# Shaping an antibody against carbon monoxide dehydrogenase

Our target is a bacterial carbon monoxide dehydrogenase, possibly just one domain of it. The site centers on a helical stretch, greasy at one end and positively charged further along, beside a small loop.

Target sequence: MKLENRCLVPASMDKAWALLLDIPQVAPCIPGVQDVESDGENQFKAVMQVRVGPVRLNFSGTINILEQDREKGEAHFHVEAADRKVGGSIRADMTMQLNELSADESELVIVTDTVFMGKIGELGQPIIRRKAKSTLEDFAKNLAKQV

Starting antibody Fv: VH: EVQLQESGPSLVKPSQTLSLTCSVTGDSDTSDDWSWIRKFPGNKLEYMGYIESSGYANYHPSLKSRISITRDTSKNQHYLQLSSVTTEDTATYYCANDELDYWGEGTLVTVSA VL: DIVLTQSPATLSVTPGDSVSLSCRASQSIFFGLHWYQQKSHESPRLLIKYTSELESGIPSRFSGSGSGTDFTLSINSVETEDFGMYFCQQDYTENETFGGGTKLEIK

We number sequentially along each chain, without an antibody numbering scheme. Nothing here is measured: every structure and outcome is computed.

At the start, acidic residues from both antibody chains meet the target's Arg129, Arg130 and Lys133, while light-chain aromatics lie against its Gly53–Val55 and Glu122–Ile127 stretches.

## Round 1

We begin with light-chain Phe31Asn + Tyr50Thr + Asp91Glu. Phe31 rests on the target's Pro54, Val55, Leu123 and Ile127, Tyr50 covers target Gly53 and Ile127, and Asp91 forms a salt bridge with target Arg130.

We classify this mutant as affinity-reducing, by prediction. No reliable pose emerges. Stripping two rings from a greasy surface may be the cause, but we cannot separate the three substitutions.

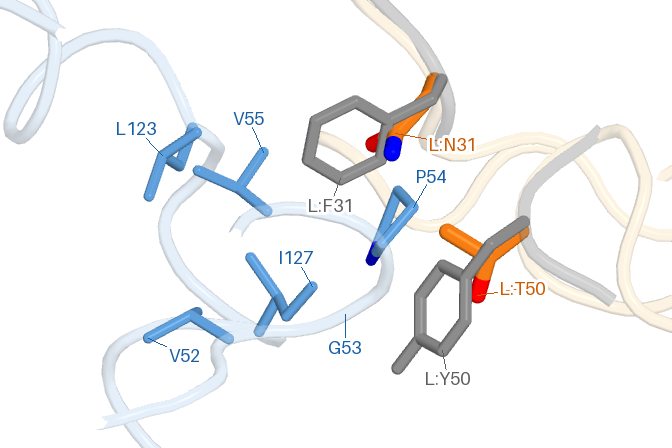
Light-chain Phe31Asn and Tyr50Thr, overlaid on the earlier pose near target Pro54, Val55, Leu123 and Ile127, with old side chains gray, new ones orange and target residues blue. Here and below, any dashes link polar atoms that lie close in one sampled model; the text counts only contacts that most of the models share.

## Round 2

Next comes heavy-chain Ser31Asn, in CDR-H1, where the serine makes no lasting contact.

The complex is predicted to be far tighter than with the best design so far. Asn31 lies against target Asn5 and Arg6 and hydrogen-bonds to the Arg6 backbone, while its own backbone bonds to target Lys133. Heavy-chain Asp33 gains a salt bridge to target Arg129, although heavy-chain Asp32 now sits near the like-charged target Glu137. The longer amide probably anchors the loop to a strand that serine cannot reach. We keep it.

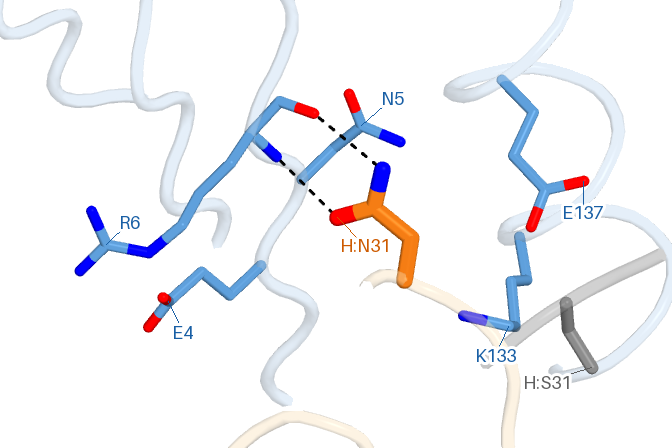
Heavy-chain Ser31Asn near target Asn5, Arg6 and Lys133, with the old binder overlaid on the new pose.

## Round 3

Now take light-chain Phe31Arg. The ring currently touches target Val52 through Val55, Leu123 and Ile127.

This variant is expected to bind far less avidly than the best design so far. The model cannot place it with confidence, presumably because a charged group is costly to bury among hydrophobic residues.

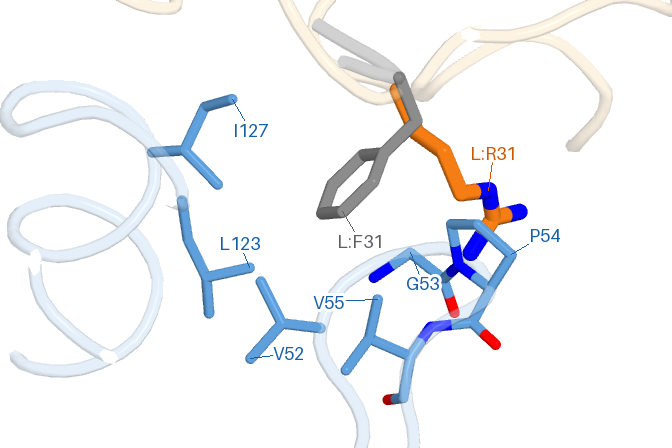
Light-chain Phe31Arg, overlaid on the earlier pose near target Val52, Pro54, Val55 and Leu123.

## Round 4

Here we combine heavy-chain Asn31Tyr + Glu99Asp with light-chain Tyr92Pro. Asn31 holds target Asn5, Arg6 and Lys133, and Glu99 only grazes target Arg130. Tyr92 hydrogen-bonds to the backbone of target Glu122 and leans on Leu123 and Gly124.

The predicted classification is strongly affinity-reducing, and no dependable pose remains. Losing the amide could explain this, as could proline distorting CDR-L3.

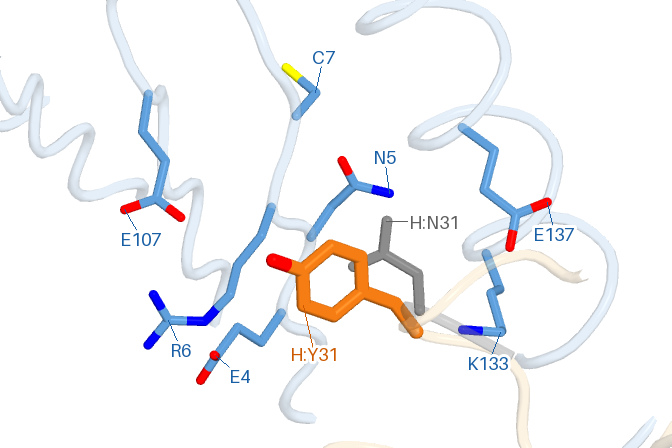
Heavy-chain Asn31Tyr, overlaid on the earlier pose near target Asn5, Arg6 and Lys133.

## Round 5

Consider heavy-chain Ser54Thr + light-chain Tyr92Lys. Ser54 has no stable partner, while Tyr92 meets target Glu122, Leu123 and Gly124.

The modelled complex is tighter than with the best design so far. Thr54 reaches target Glu4, perhaps through its extra methyl group. Lys92 gives up the hydrogen bond but still lies along target Leu123 and Gly124, its long carbon chain plausibly replacing the ring. Either could be responsible, and both go forward.

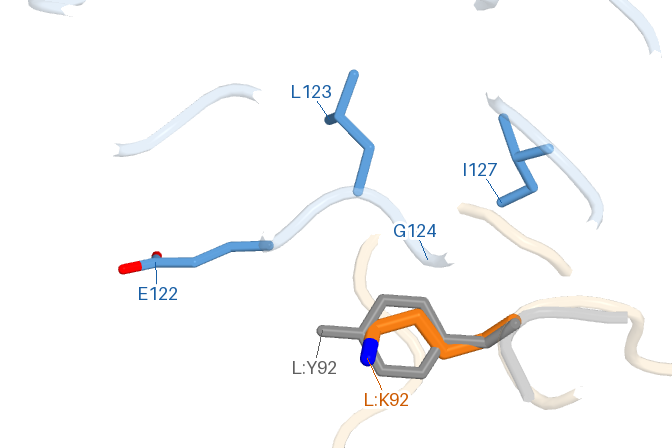
Light-chain Tyr92Lys beside target Glu122, Leu123 and Gly124.

## Round 6

We turn to heavy-chain Asp32Tyr + light-chain Glu94Met. Asp32 sits near target Glu137, acid facing acid, and Glu94 rests on target Pro126.

This variant is predicted to bind much less avidly. Tyr32 finds no steady partner, while Met94 touches target Gln125 and Pro126. Meanwhile, heavy-chain Thr54 and light-chain Lys92 lose their contacts. Any relief of repulsion seems outweighed by a shift in the fit, though we cannot say which substitution causes it.

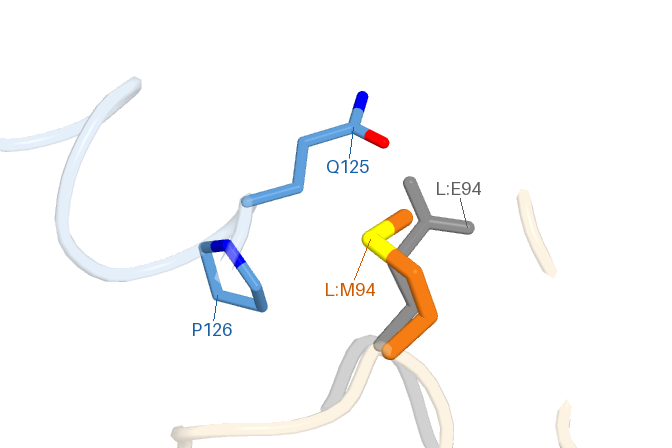
Light-chain Glu94Met beside target Gln125 and Pro126.

## Round 7

Our next substitution, light-chain Glu96Tyr, replaces a salt-bridge partner of target Arg130.

Its computed classification is affinity-reducing. Tyr96 hydrogen-bonds to that arginine and touches target Pro126. However, heavy-chain Asp98 loses its packing and backbone hydrogen bond with Arg130, and heavy-chain Thr54 leaves target Glu4. A bulky, neutral ring seems a poor exchange for a compact negative charge.

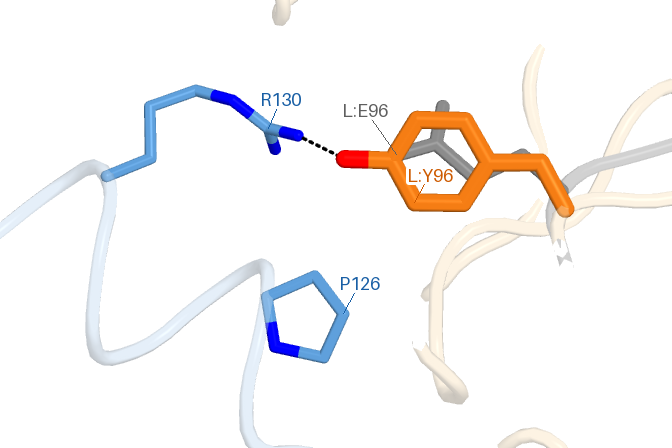
Light-chain Glu96Tyr beside target Pro126 and Arg130.

## Round 8

Now we join heavy-chain Glu52Val with light-chain Phe30Arg + Phe31His. Glu52 pairs with target Arg129, Phe30 touches target Glu122, and Phe31 covers the hydrophobic patch.

The complex is expected to be far looser, and its pose is unresolved. A salt bridge and two hydrophobic rings disappear together, so any of them may matter.

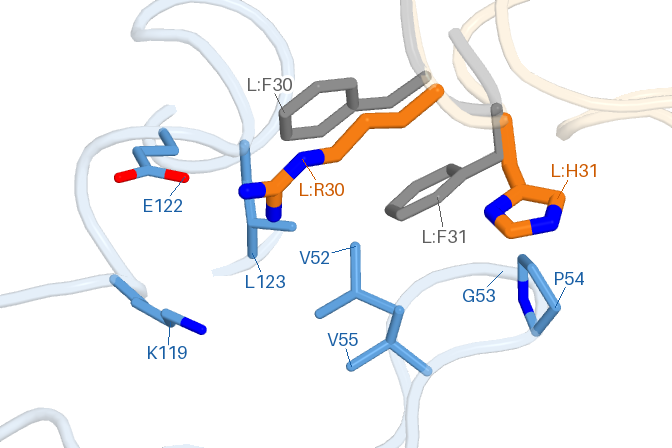
Light-chain Phe30Arg and Phe31His, overlaid on the earlier pose near target Pro54, Val55, Glu122 and Leu123.

## Round 9

What about light-chain Phe30Leu alone? The ring's only partner is target Glu122.

The variant is predicted to bind far less avidly, with no trustworthy pose. That one contact hardly explains such a drop; perhaps the ring also supports the shape of CDR-L1.

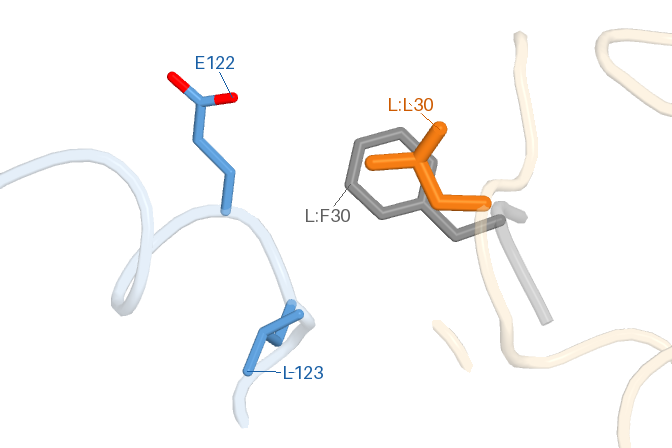
Light-chain Phe30Leu near target Glu122 and Leu123.

## Round 10

Next is light-chain Lys92Thr, where the lysine lies along target Leu123 and Gly124.

The prediction classes this as strongly affinity-reducing, and no convincing pose appears. Tyrosine and lysine both have reach, which short, branched threonine probably lacks.

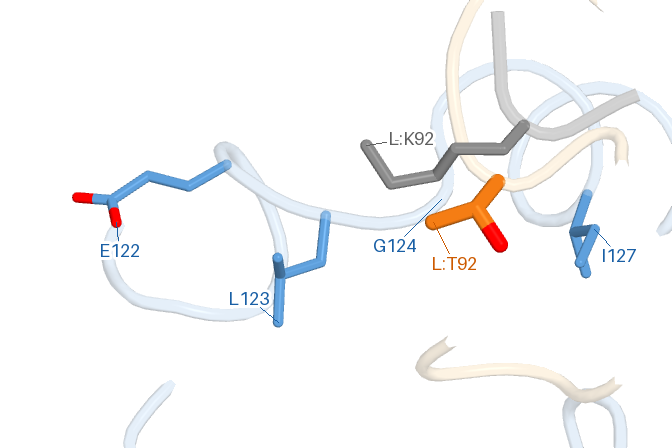
Light-chain Lys92Thr near target Leu123 and Gly124.

## Round 11

We now make light-chain Tyr50Phe + Asp91His + Glu94Leu. Tyr50 covers target Gly53 and Ile127, Asp91 pairs with target Arg130, and Glu94 touches target Pro126.

The predicted complex is tighter than with the best design so far. Phe50 keeps both contacts, His91 trades the salt bridge for packing on target Ile127, and Leu94 meets target Gln125. Heavy-chain Tyr50 gains a hydrogen bond to target Arg129, while light-chain Phe31 and Lys92 shed some packing. A less charged surface may suit this end of the helix, especially as other acids still serve Arg130. All three go forward, and the credit belongs to the set.

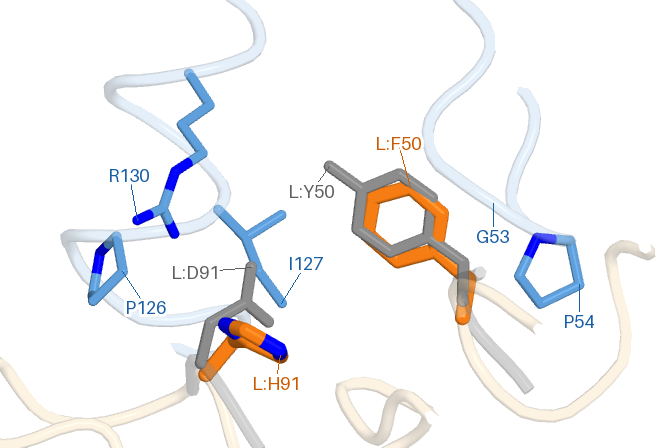
Light-chain Tyr50Phe and Asp91His near target Gly53, Ile127 and Arg130.

## Round 12

Take light-chain Phe31Leu + Glu53Asp. Phe31 now contacts target Val52, Pro54, Val55 and Leu123, while Glu53 just brushes target Gly53.

This variant is expected to bind less avidly. Leu31 retains only target Pro54. Asp53 gains a salt bridge to target Arg51, and neighbors pick up contacts, but these apparently cannot replace the ring's broad coverage.

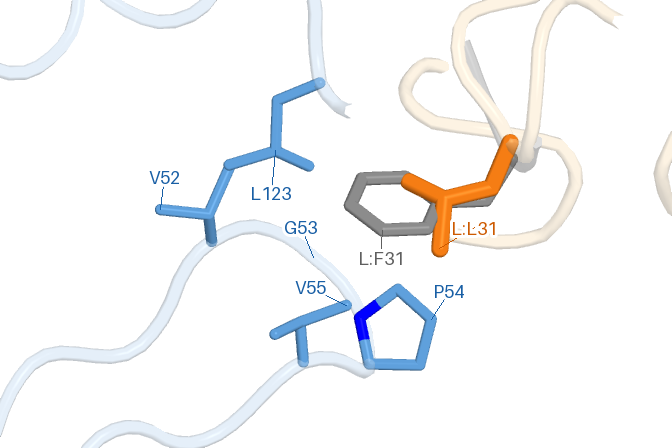
Light-chain Phe31Leu near target Val52, Pro54, Val55 and Leu123.

## Round 13

On the heavy chain, we try Tyr50Phe + Glu99Val. Tyr50 lies against target Arg129 and hydrogen-bonds to it, while Glu99 skims target Arg130.

The computed classification is strongly affinity-reducing, with no settled pose. Both substitutions remove a polar group beside an arginine, and either loss might be responsible.

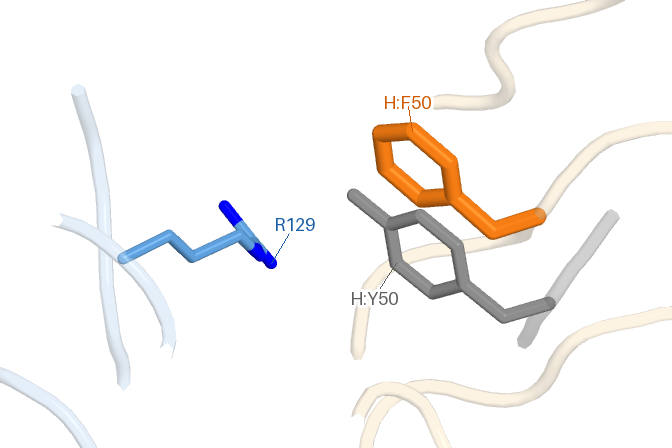
Heavy-chain Tyr50Phe beside target Arg129.

## Round 14

Here we have light-chain Phe30Ile + Leu94Asp + Glu96Asp. Phe30 lightly touches target Leu123, Leu94 meets target Gln125, and Glu96 rests on target Pro126 while pairing with Arg130.

The complex is predicted to be far looser, and cannot be placed reliably. Round 9 makes the lost ring a suspect, though the added charge or shortened acid could contribute.

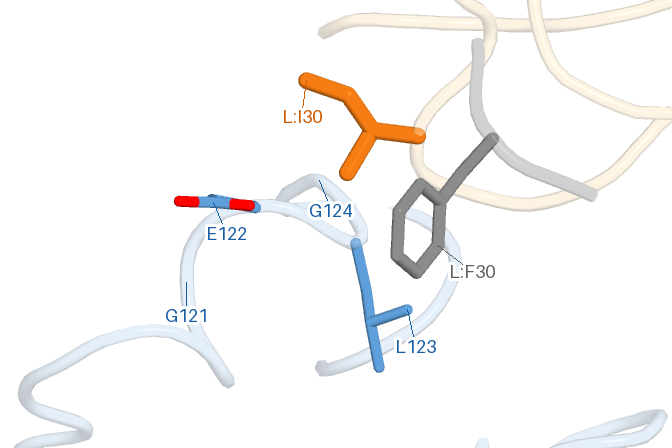
Light-chain Phe30Ile, overlaid on the earlier pose near target Glu122 and Leu123.

## What this target wants

Our best design comes from round 11, carrying heavy-chain Ser31Asn + Ser54Thr and light-chain Tyr50Phe + Asp91His + Tyr92Lys + Glu94Leu. It is predicted to bind far more tightly than the start, with a confidently modelled interface.

Final sequence: VH: EVQLQESGPSLVKPSQTLSLTCSVTGDSDTNDDWSWIRKFPGNKLEYMGYIESTGYANYHPSLKSRISITRDTSKNQHYLQLSSVTTEDTATYYCANDELDYWGEGTLVTVSA VL: DIVLTQSPATLSVTPGDSVSLSCRASQSIFFGLHWYQQKSHESPRLLIKFTSELESGIPSRFSGSGSGTDFTLSINSVETEDFGMYFCQQHKTLNETFGGGTKLEIK

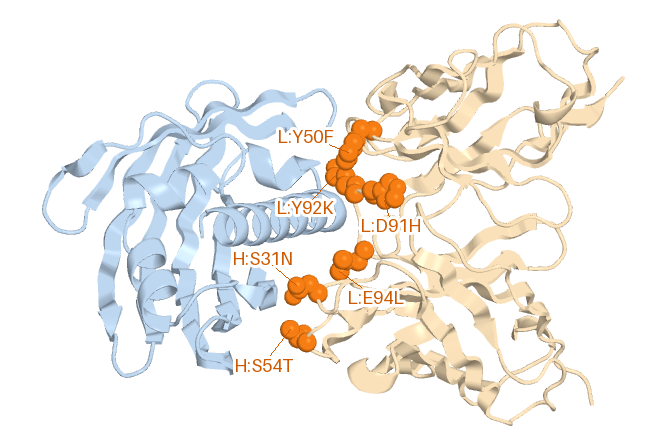
The whole final complex, with the target pale blue, the binder pale orange and side chains that differ from the start as orange spheres.

Around the target's Arg129, Arg130 and Lys133, the predictions favor acids at heavy-chain 33, 52 and 98 and light-chain 96, supported by heavy-chain Tyr50. Beside the target's N-terminal strand, they favor asparagine at heavy-chain 31, our clearest single gain.

At the greasy end, they favor phenylalanine at light-chain 30 and 31 and a long side chain at light-chain 92. Light-chain Phe50, His91 and Leu94 fit here too, but, like heavy-chain Thr54, are supported only in combination.

The predictions argue against putting charge into the hydrophobic patch, replacing the CDR-L1 rings, shortening light-chain 92, or trading the acid at light-chain 96 for a bulky neutral ring.